Biochemist: The target is a CS domain-containing protein from Alveolata.

Target sequence: MMGGKGGGMGGKGGGGGEDKDEVEKAAADGKYHWQQKGEEIQVRFPSETALTKKDVSVKFKRASLQVTVQGVIMLDGALKGTVEVDECTWCLAPGGTELQVMLTKQSEGDWASLMQ

Starting minibinder: SEPERLYRLIEGIWESLRMRGIRAVELRFRREGKHVFNLYFRAEDGRNFVFEVNTKTMTFRLLEEYRN

Structure prediction before any mutation:
């Protein structure tokens, strides 16, 4: 299926999109990268091995997040703010090279950190 | 589940690009509606692709292709 609608996120050099409002930050322990744009937070967990759905457990709560990859706890604790749980989700990048988690914040406004 | 549906759509797009000789090396995604996401693929050759996917109908379409 091929379709051509104008890209709302396409103009990285042209200044049109909002997907680059904040620079991606690395966690101090090196386990993830995160960035925020508007009401969305994106969290990436790069993997040295090819991940499958069975390797991943992501649990969303209003004010906390737990992420386990291949039996290793990558994140577990209170978030800086609150999220809309039913709008949060995750996926694997092609070939299972990375786990990506999306959080939808309940309120606009930047978080100074991902976790408390 | 939504993650399983997204994974299948992502794999479908990835295979479609691969059949055209395009190797995707980076993905980002953004929710645009209850069942609708935009998927942003960056190819090894520097091209960028934006696909709209629908997890209810399990369909996807190319919205934009560009190079910086």
């Amino acid at each position: 299926m091929m379709g051509g609608k104008g890209g709302g996120m396409g103009g990285k050099g042209g200044g049109g999109g909002e997907d680059k409002d904040e620079v991606e930050k690395a966690a101090a322990d090196g386990k993830y990268h995160w960035q925020q744009k508007g009401e969305e937070i994106q969290v990436r967990f790069p993997s040295e091995t090819a991940l499958t759905k069975k390797d991943v457990s992501v649990k969303f709560k209003r004010a906390s997040l737990q992420v386990t990859v291949q039996g290793v706890i990558m994140l577990d604790g209170a978030l800086k703010g609150t999220v809309e749980v039913d709008e949060c989700t995750w996926c694997l990048a092609p070939g299972g090279t990375e786990l990506q988690v999306m959080l939808t914040k309940q309120s606009e406004g930047d978080w100074a950190s991902l976790m408390q | 589940s939504e993650p399983e549906r997204l994974y299948r759509l992502i794999e479908g797009i990835w295979e479609s690009l691969r059949m055209r000789g395009i190797r995707a090396v980076e993905l980002r995604f953004r929710r645009e509606g209850k069942h609708v996401f935009n998927l942003y693929f960056r190819a090894e050759d520097g091209r960028n692709f934006v696909f709209e996917v629908n997890t209810k109908t399990m369909t996807f379409r190319l919205l934009e292709e560009y190079r910086n």

Structural biologist: Every structure and binding outcome we discuss is computed rather than measured.

Biochemist: Tell me if Arg20Gln/Met58Arg compromises binding, with the starting binder as the reference.

Structural biologist: Yes, predicted binding is compromised. Binder positions 20, in the first helix, and 58, in the fourth strand, have no consistent target contact before or after. The binder shifts on the target, but the contacts don't explain the loss.

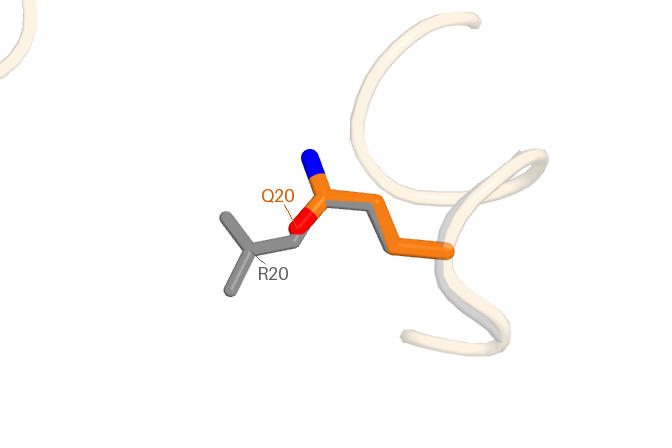
Arg20Gln, with the old binder superimposed on the new pose, the old side chain gray and the new orange; target residues, otherwise blue, are too distant to appear. Dashes in these pictures mark polar contacts in a single prediction; some don't hold up in repeat predictions, and the text doesn't count them.

Biochemist: Does Phe29Asp/Phe60Met retain, exceed, or fall short of the reference's binding?

Structural biologist: It falls far short in the prediction, with no reliable placement on the target. In the reference, Phe29 on the binder's first strand lies against target Thr89, Trp90, Cys91, Gln100 and Met102, with a backbone hydrogen bond to Gln42. A small, charged aspartate probably suits that largely nonpolar patch poorly. Binder Phe60, in the fourth strand, has no lasting target contact, but its mutation could also contribute.

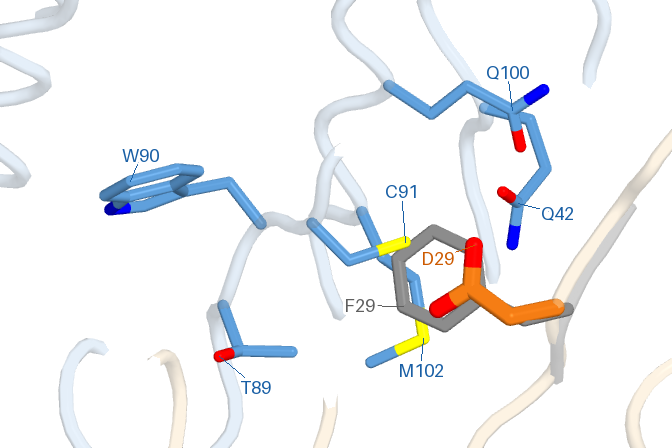
Phe29Asp superimposed on the reference pose, with target Gln42, Thr89, Trp90, Cys91, Gln100 and Met102.

Biochemist: Can you tell me whether Pro3Trp improves or worsens binding?

Structural biologist: It greatly worsens predicted binding. Pro3, at the start of the binder's first helix, rests on target Trp90; with tryptophan, no convincing complex emerges. I infer that the site favors proline's compact, rigid ring, which also suits the beginning of a helix.

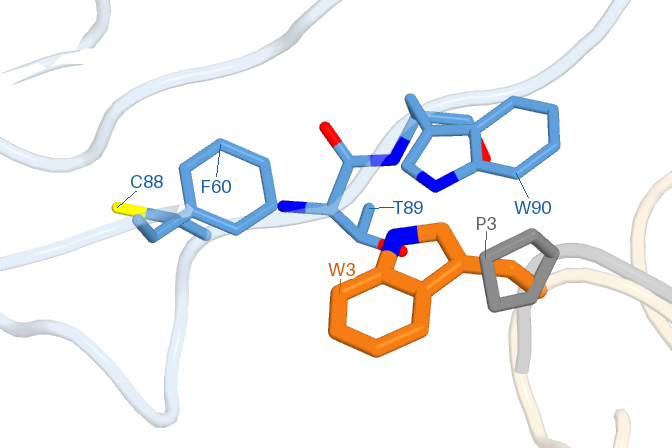
Pro3Trp superimposed on the reference pose, with target Phe60, Cys88, Thr89 and Trp90.

Biochemist: Tell me if Pro3Met/Asn68Thr compromises binding.

Structural biologist: Yes, severely, according to the prediction. The proline that meets target Trp90 gives way to a long, flexible side chain, and the binder cannot be placed with confidence. Binder Asn68, in the terminal loop, has no stable contact in the reference, so I suspect position 3, though this pair doesn't isolate it.

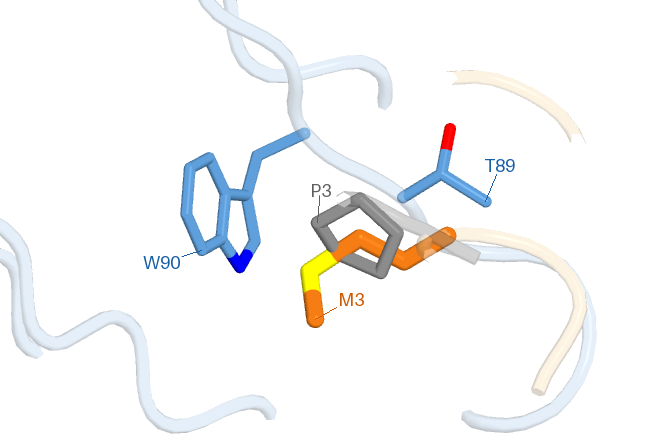
Pro3Met beside target Thr89 and Trp90.

Biochemist: Determine whether Arg28Trp retains, exceeds, or falls short of the reference's binding.

Structural biologist: It is predicted to fall short. Arg28, on the binder's first strand, forms a salt bridge with target Glu24, although it sits near the like-charged Arg44. Tryptophan instead touches target Gln35, Lys37 and Gln42. The binder moves, its Leu27 leaving target Ala93 and Pro94, and its Phe29 leaving target Thr89. The new packing apparently cannot repay these losses and the missing salt bridge.

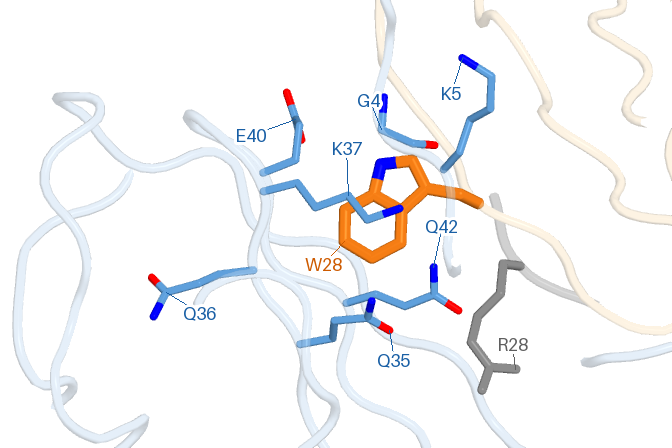
Arg28Trp among target residues including Gln35, Lys37, Glu40 and Gln42.

Biochemist: Does Arg31Trp/Glu64Tyr improve or worsen binding?

Structural biologist: It sharply worsens modelled binding, leaving no trustworthy bound arrangement. In the reference, Arg31 on the binder's first strand hydrogen-bonds to the backbone of target Glu87 and lies against Glu87 and Met102. Tryptophan may be unable to reproduce that combination of flexible stem and polar tip. Binder Glu64, in the fourth strand, only grazes target Gly7 and Gly8, but the two effects can't be separated.

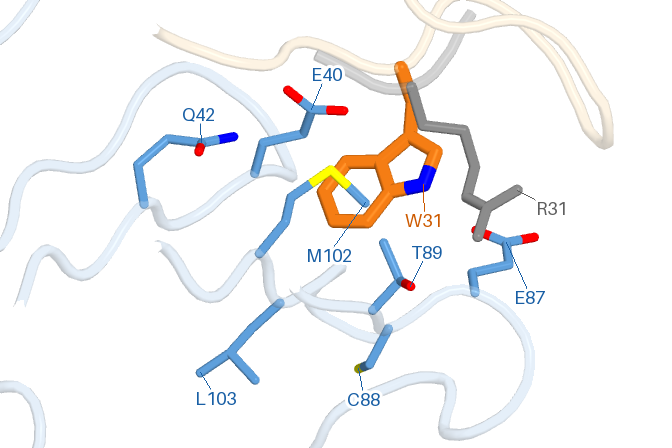
Arg31Trp superimposed on the reference pose, with target residues including Glu87, Thr89 and Met102.

Biochemist: Tell me if Arg8Ile compromises binding.

Structural biologist: It doesn't; it greatly strengthens predicted binding, and this mutant becomes the reference. Neither side chain at this first-helix position holds a target contact. Elsewhere, binder Tyr7 moves from target Leu92 to Lys53, which binder Glu4 releases. Binder Phe37 gains target Met102, while binder Arg30 stops packing against target Glu40. The benefit may be indirect, through how the helix sits; the contacts don't explain its size.

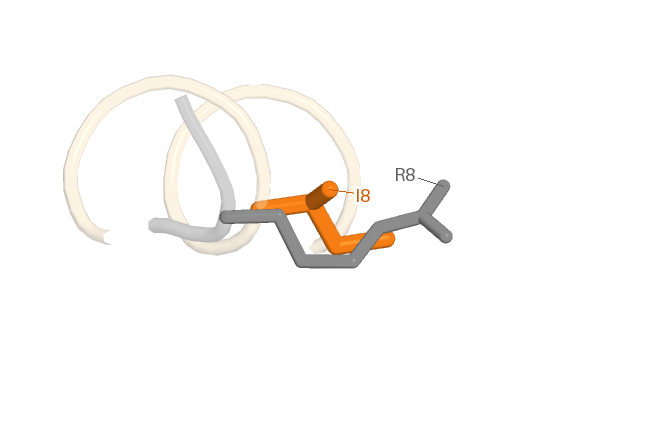
Arg8Ile, with no target residue near enough to show.

Biochemist: Does Ile10Val retain, exceed, or fall short of this new reference's binding?

Structural biologist: It falls far short in the model. Ile10, in the binder's first helix, touches target Cys91 and Pro94, whereas valine, one carbon smaller, reaches only Pro94. Binder Tyr7 regains target Leu92, but binder Phe29 loses its packing against target Gln42, and binder Arg31 loses a backbone hydrogen bond to target Glu40. The site seems sensitive to the precise size and shape of its nonpolar partner.

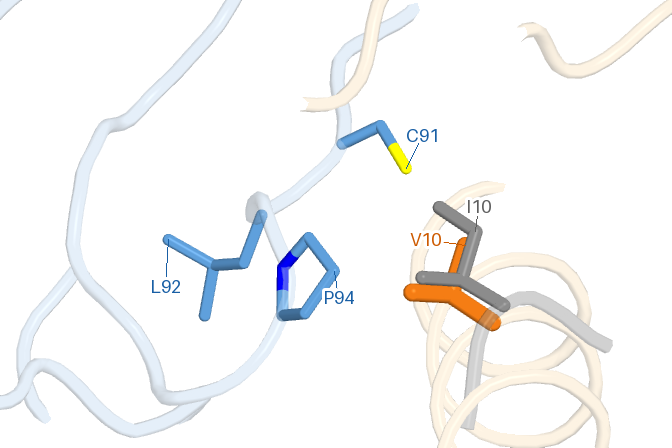
Ile10Val beside target Cys91, Leu92 and Pro94.

Biochemist: Can you tell me whether Tyr7Phe improves or worsens binding?

Structural biologist: Neither; the prediction looks neutral, so tyrosine stays. Either ring on the binder's first helix leans against target Lys53, suggesting that the hydroxyl adds little.

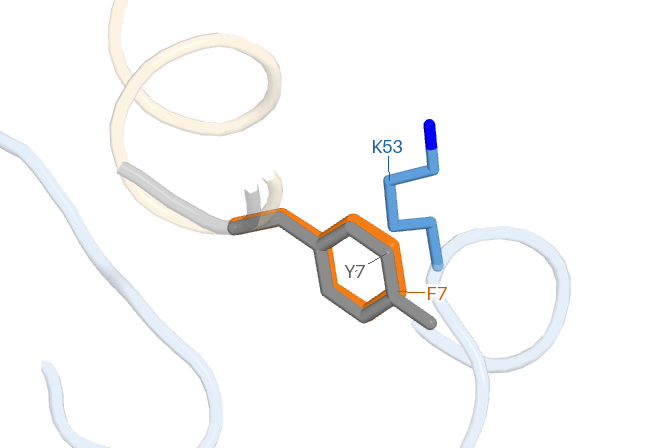
Tyr7Phe beside target Lys53.

Biochemist: Tell me if Pro3Glu compromises binding.

Structural biologist: Yes, predicted binding is badly compromised. Glutamate keeps the helix's contact with target Trp90 and adds a hydrogen bond to Thr89, while binder Phe29 loses its packing against target Gln42. An extra hydrogen bond guarantees nothing: proline's shape and rigidity probably matter more here.

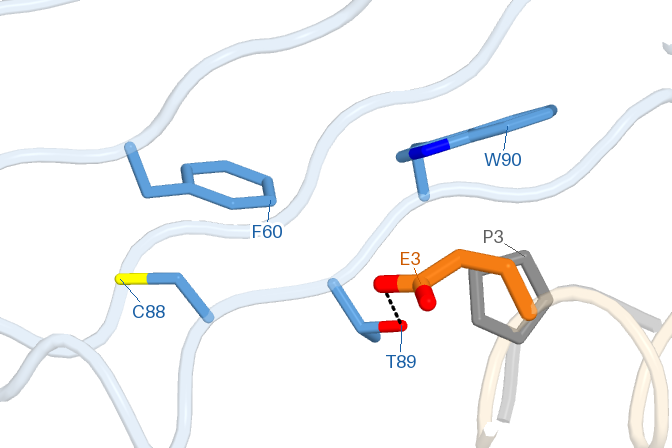
Pro3Glu with target Phe60, Cys88, Thr89 and Trp90.

Biochemist: Determine whether Arg20Gln/Glu26Leu retains, exceeds, or falls short of the reference's binding.

Structural biologist: It is predicted to exceed it, and both mutations join Arg8Ile in the reference. Binder position 20 still has no regular target partner. On the first strand, Glu26 has none either, but leucine nestles against target Ala93 and Gln100, with a backbone hydrogen bond to Gln100.

The binder also resettles. Its Tyr7 returns from target Lys53 to Leu92, its Glu4 regains target Lys53, and its Glu11 hydrogen-bonds to the backbone of target Gly95. Binder Trp14 and Leu27 lose target Gly95 and Ala93, respectively. Leucine's nonpolar packing is a plausible cause of the gain, but no mutant isolates it.

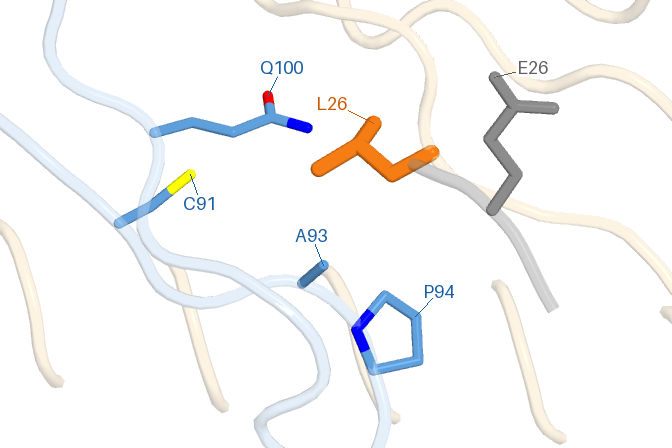
Glu26Leu with target Cys91, Ala93, Pro94 and Gln100.

Biochemist: Does Tyr7Phe/Arg30Val improve or worsen binding?

Structural biologist: Neither; computed binding is about the same, and the reference stands. Phenylalanine preserves the helix's contact with target Leu92, and valine on the first strand touches target Glu40 as arginine does. The pose changes, bringing binder Arg28 against target Gln42. A positive charge at binder position 30 appears dispensable here.

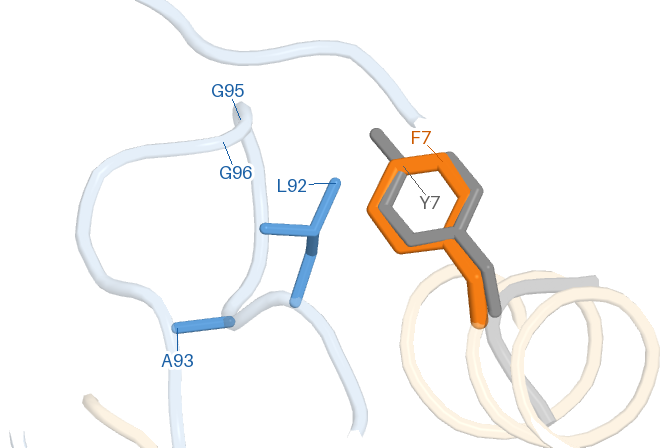
Tyr7Phe in the double mutant, with target Leu92, Ala93, Gly95 and Gly96.

Biochemist: Tell me if Tyr7Phe alone compromises this reference's binding.

Structural biologist: No, predicted binding is intact and about equal, so the reference is unchanged. Both rings rest on target Leu92. As with target Lys53 earlier, the ring seems sufficient without its hydroxyl.

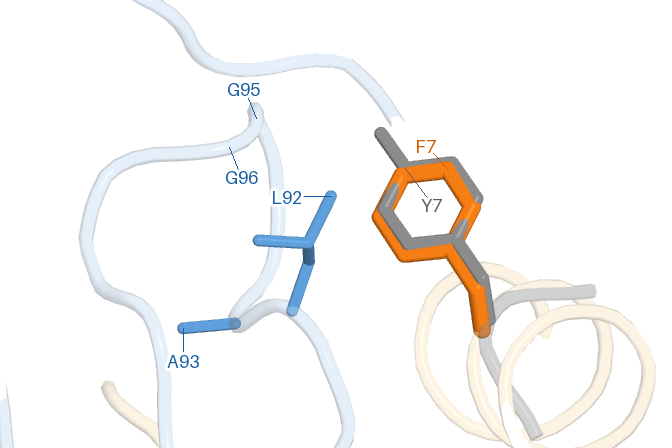
Tyr7Phe with target Leu92, Ala93, Gly95 and Gly96.

Biochemist: Does Ile10Tyr/Leu27Glu retain, exceed, or fall short of the reference's binding?

Structural biologist: Its expected binding falls short. Tyrosine on the helix adds target Ala93 to Cys91 and Pro94. On the first strand, position 27 trades packing against target Gly8 for a backbone hydrogen bond to Arg44. The binder repositions, its Tyr7 gaining target Ala93 and Pro94, and its Arg28 gaining target Gln42. However, binder Glu11 loses its hydrogen bond to target Gly95, and binder Leu26 loses target Ala93. The bulky tyrosine may displace useful contacts, though the glutamate could share responsibility.

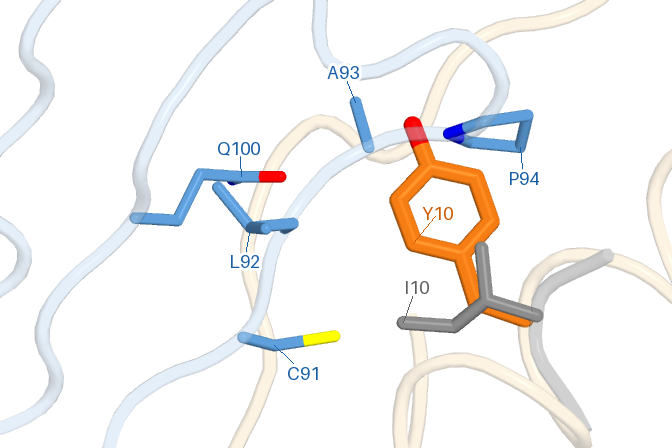
Ile10Tyr with target Cys91, Leu92, Ala93, Pro94 and Gln100.

Biochemist: Can you tell me whether Leu27Thr improves or worsens binding?

Structural biologist: Neither; it looks neutral in the model and isn't carried forward. Leucine touches Gly8 in a glycine-rich target loop, whereas threonine only brushes target Gln100. The binder shifts, and its Arg28 and Phe29 both gain packing against target Gln42. This strand position apparently doesn't need a large nonpolar side chain in this reference.

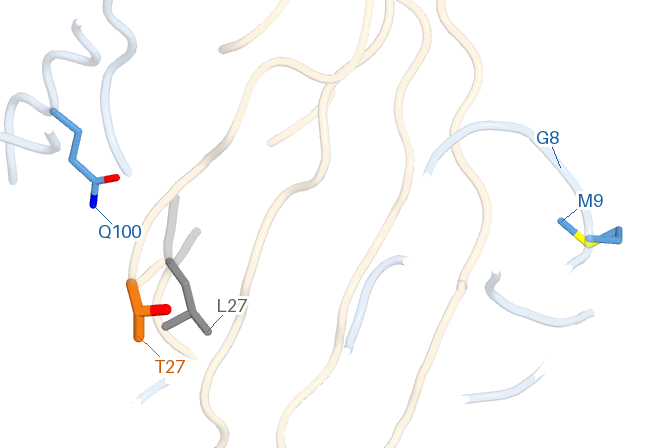
Leu27Thr with target Gly8, Met9 and Gln100.

Biochemist: Tell me if Pro3Val/Ile10Tyr compromises binding.

Structural biologist: Yes, binding is predicted to weaken. Valine keeps the helix's contact with target Trp90, while tyrosine adds target Leu92 and Ala93 to Cys91 and Pro94. In the altered pose, binder Tyr7 gains target Ala93 and Pro94 and a hydrogen bond to the Gly95 backbone. Yet binder Glu11 and Leu26 again lose target Gly95 and Ala93, respectively. Those losses in both Ile10Tyr mutants suggest crowding, although neither separates tyrosine from its accompanying mutation.

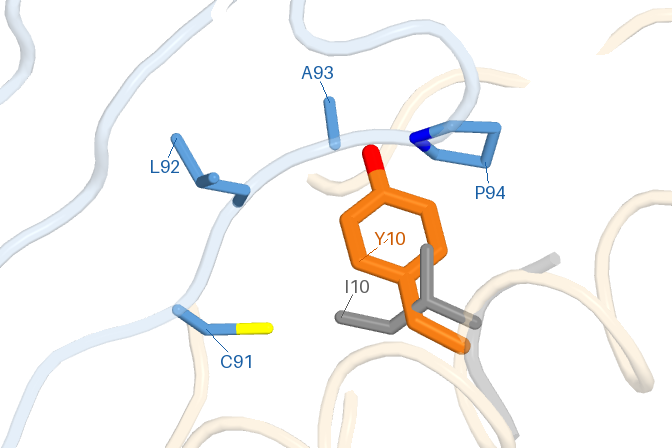
Ile10Tyr with target Cys91, Leu92, Ala93 and Pro94.

Biochemist: Which design is best overall?

Structural biologist: Arg8Ile/Arg20Gln/Glu26Leu, which has a confidently modelled interface and is predicted to bind far better than the starting binder.

Its sequence: SEPERLYILIEGIWESLRMQGIRAVLLRFRREGKHVFNLYFRAEDGRNFVFEVNTKTMTFRLLEEYRN

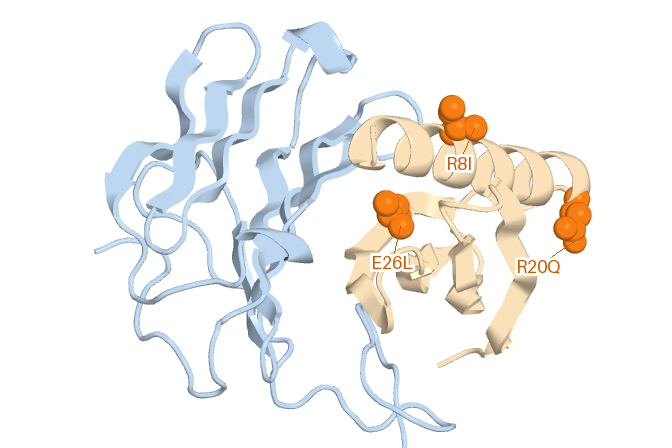
The whole final complex, with the target pale blue, the binder pale orange and the Arg8Ile/Arg20Gln/Glu26Leu side chains as orange spheres.

Biochemist: What does this target want from a binder?

Structural biologist: The predictions favor a helix and strand fitted closely around target residues Thr89 through Pro94, plus Gln100 and Met102. On the binder's helix, they favor rigid Pro3 against target Trp90, an aromatic ring at position 7 against target Leu92, and nonpolar Ile10 spanning target Cys91 and Pro94. On its strand, they favor aromatic Phe29 over the central patch and long, polar-tipped Arg31 reaching the backbone of target Glu87.

Around these, binder Leu6, Trp14 and Phe37 cover target Cys91, Pro94 and Thr89, while binder Glu2, Glu4 and Glu11 make polar links to target Thr89, Lys53 and Gly95, though no mutant tests them. The predictions also favor binder Ile8, despite its lack of direct contact, and Leu26 together with Gln20. Binder positions 27 and 30 appear to tolerate smaller side chains.

They disfavor replacing binder Pro3, shortening Ile10 or putting tryptophan in place of Arg28. Double mutants also caution against tyrosine at 10, aspartate at 29 and tryptophan at 31. Above all, they favor preserving the existing fit over adding contacts that disturb it.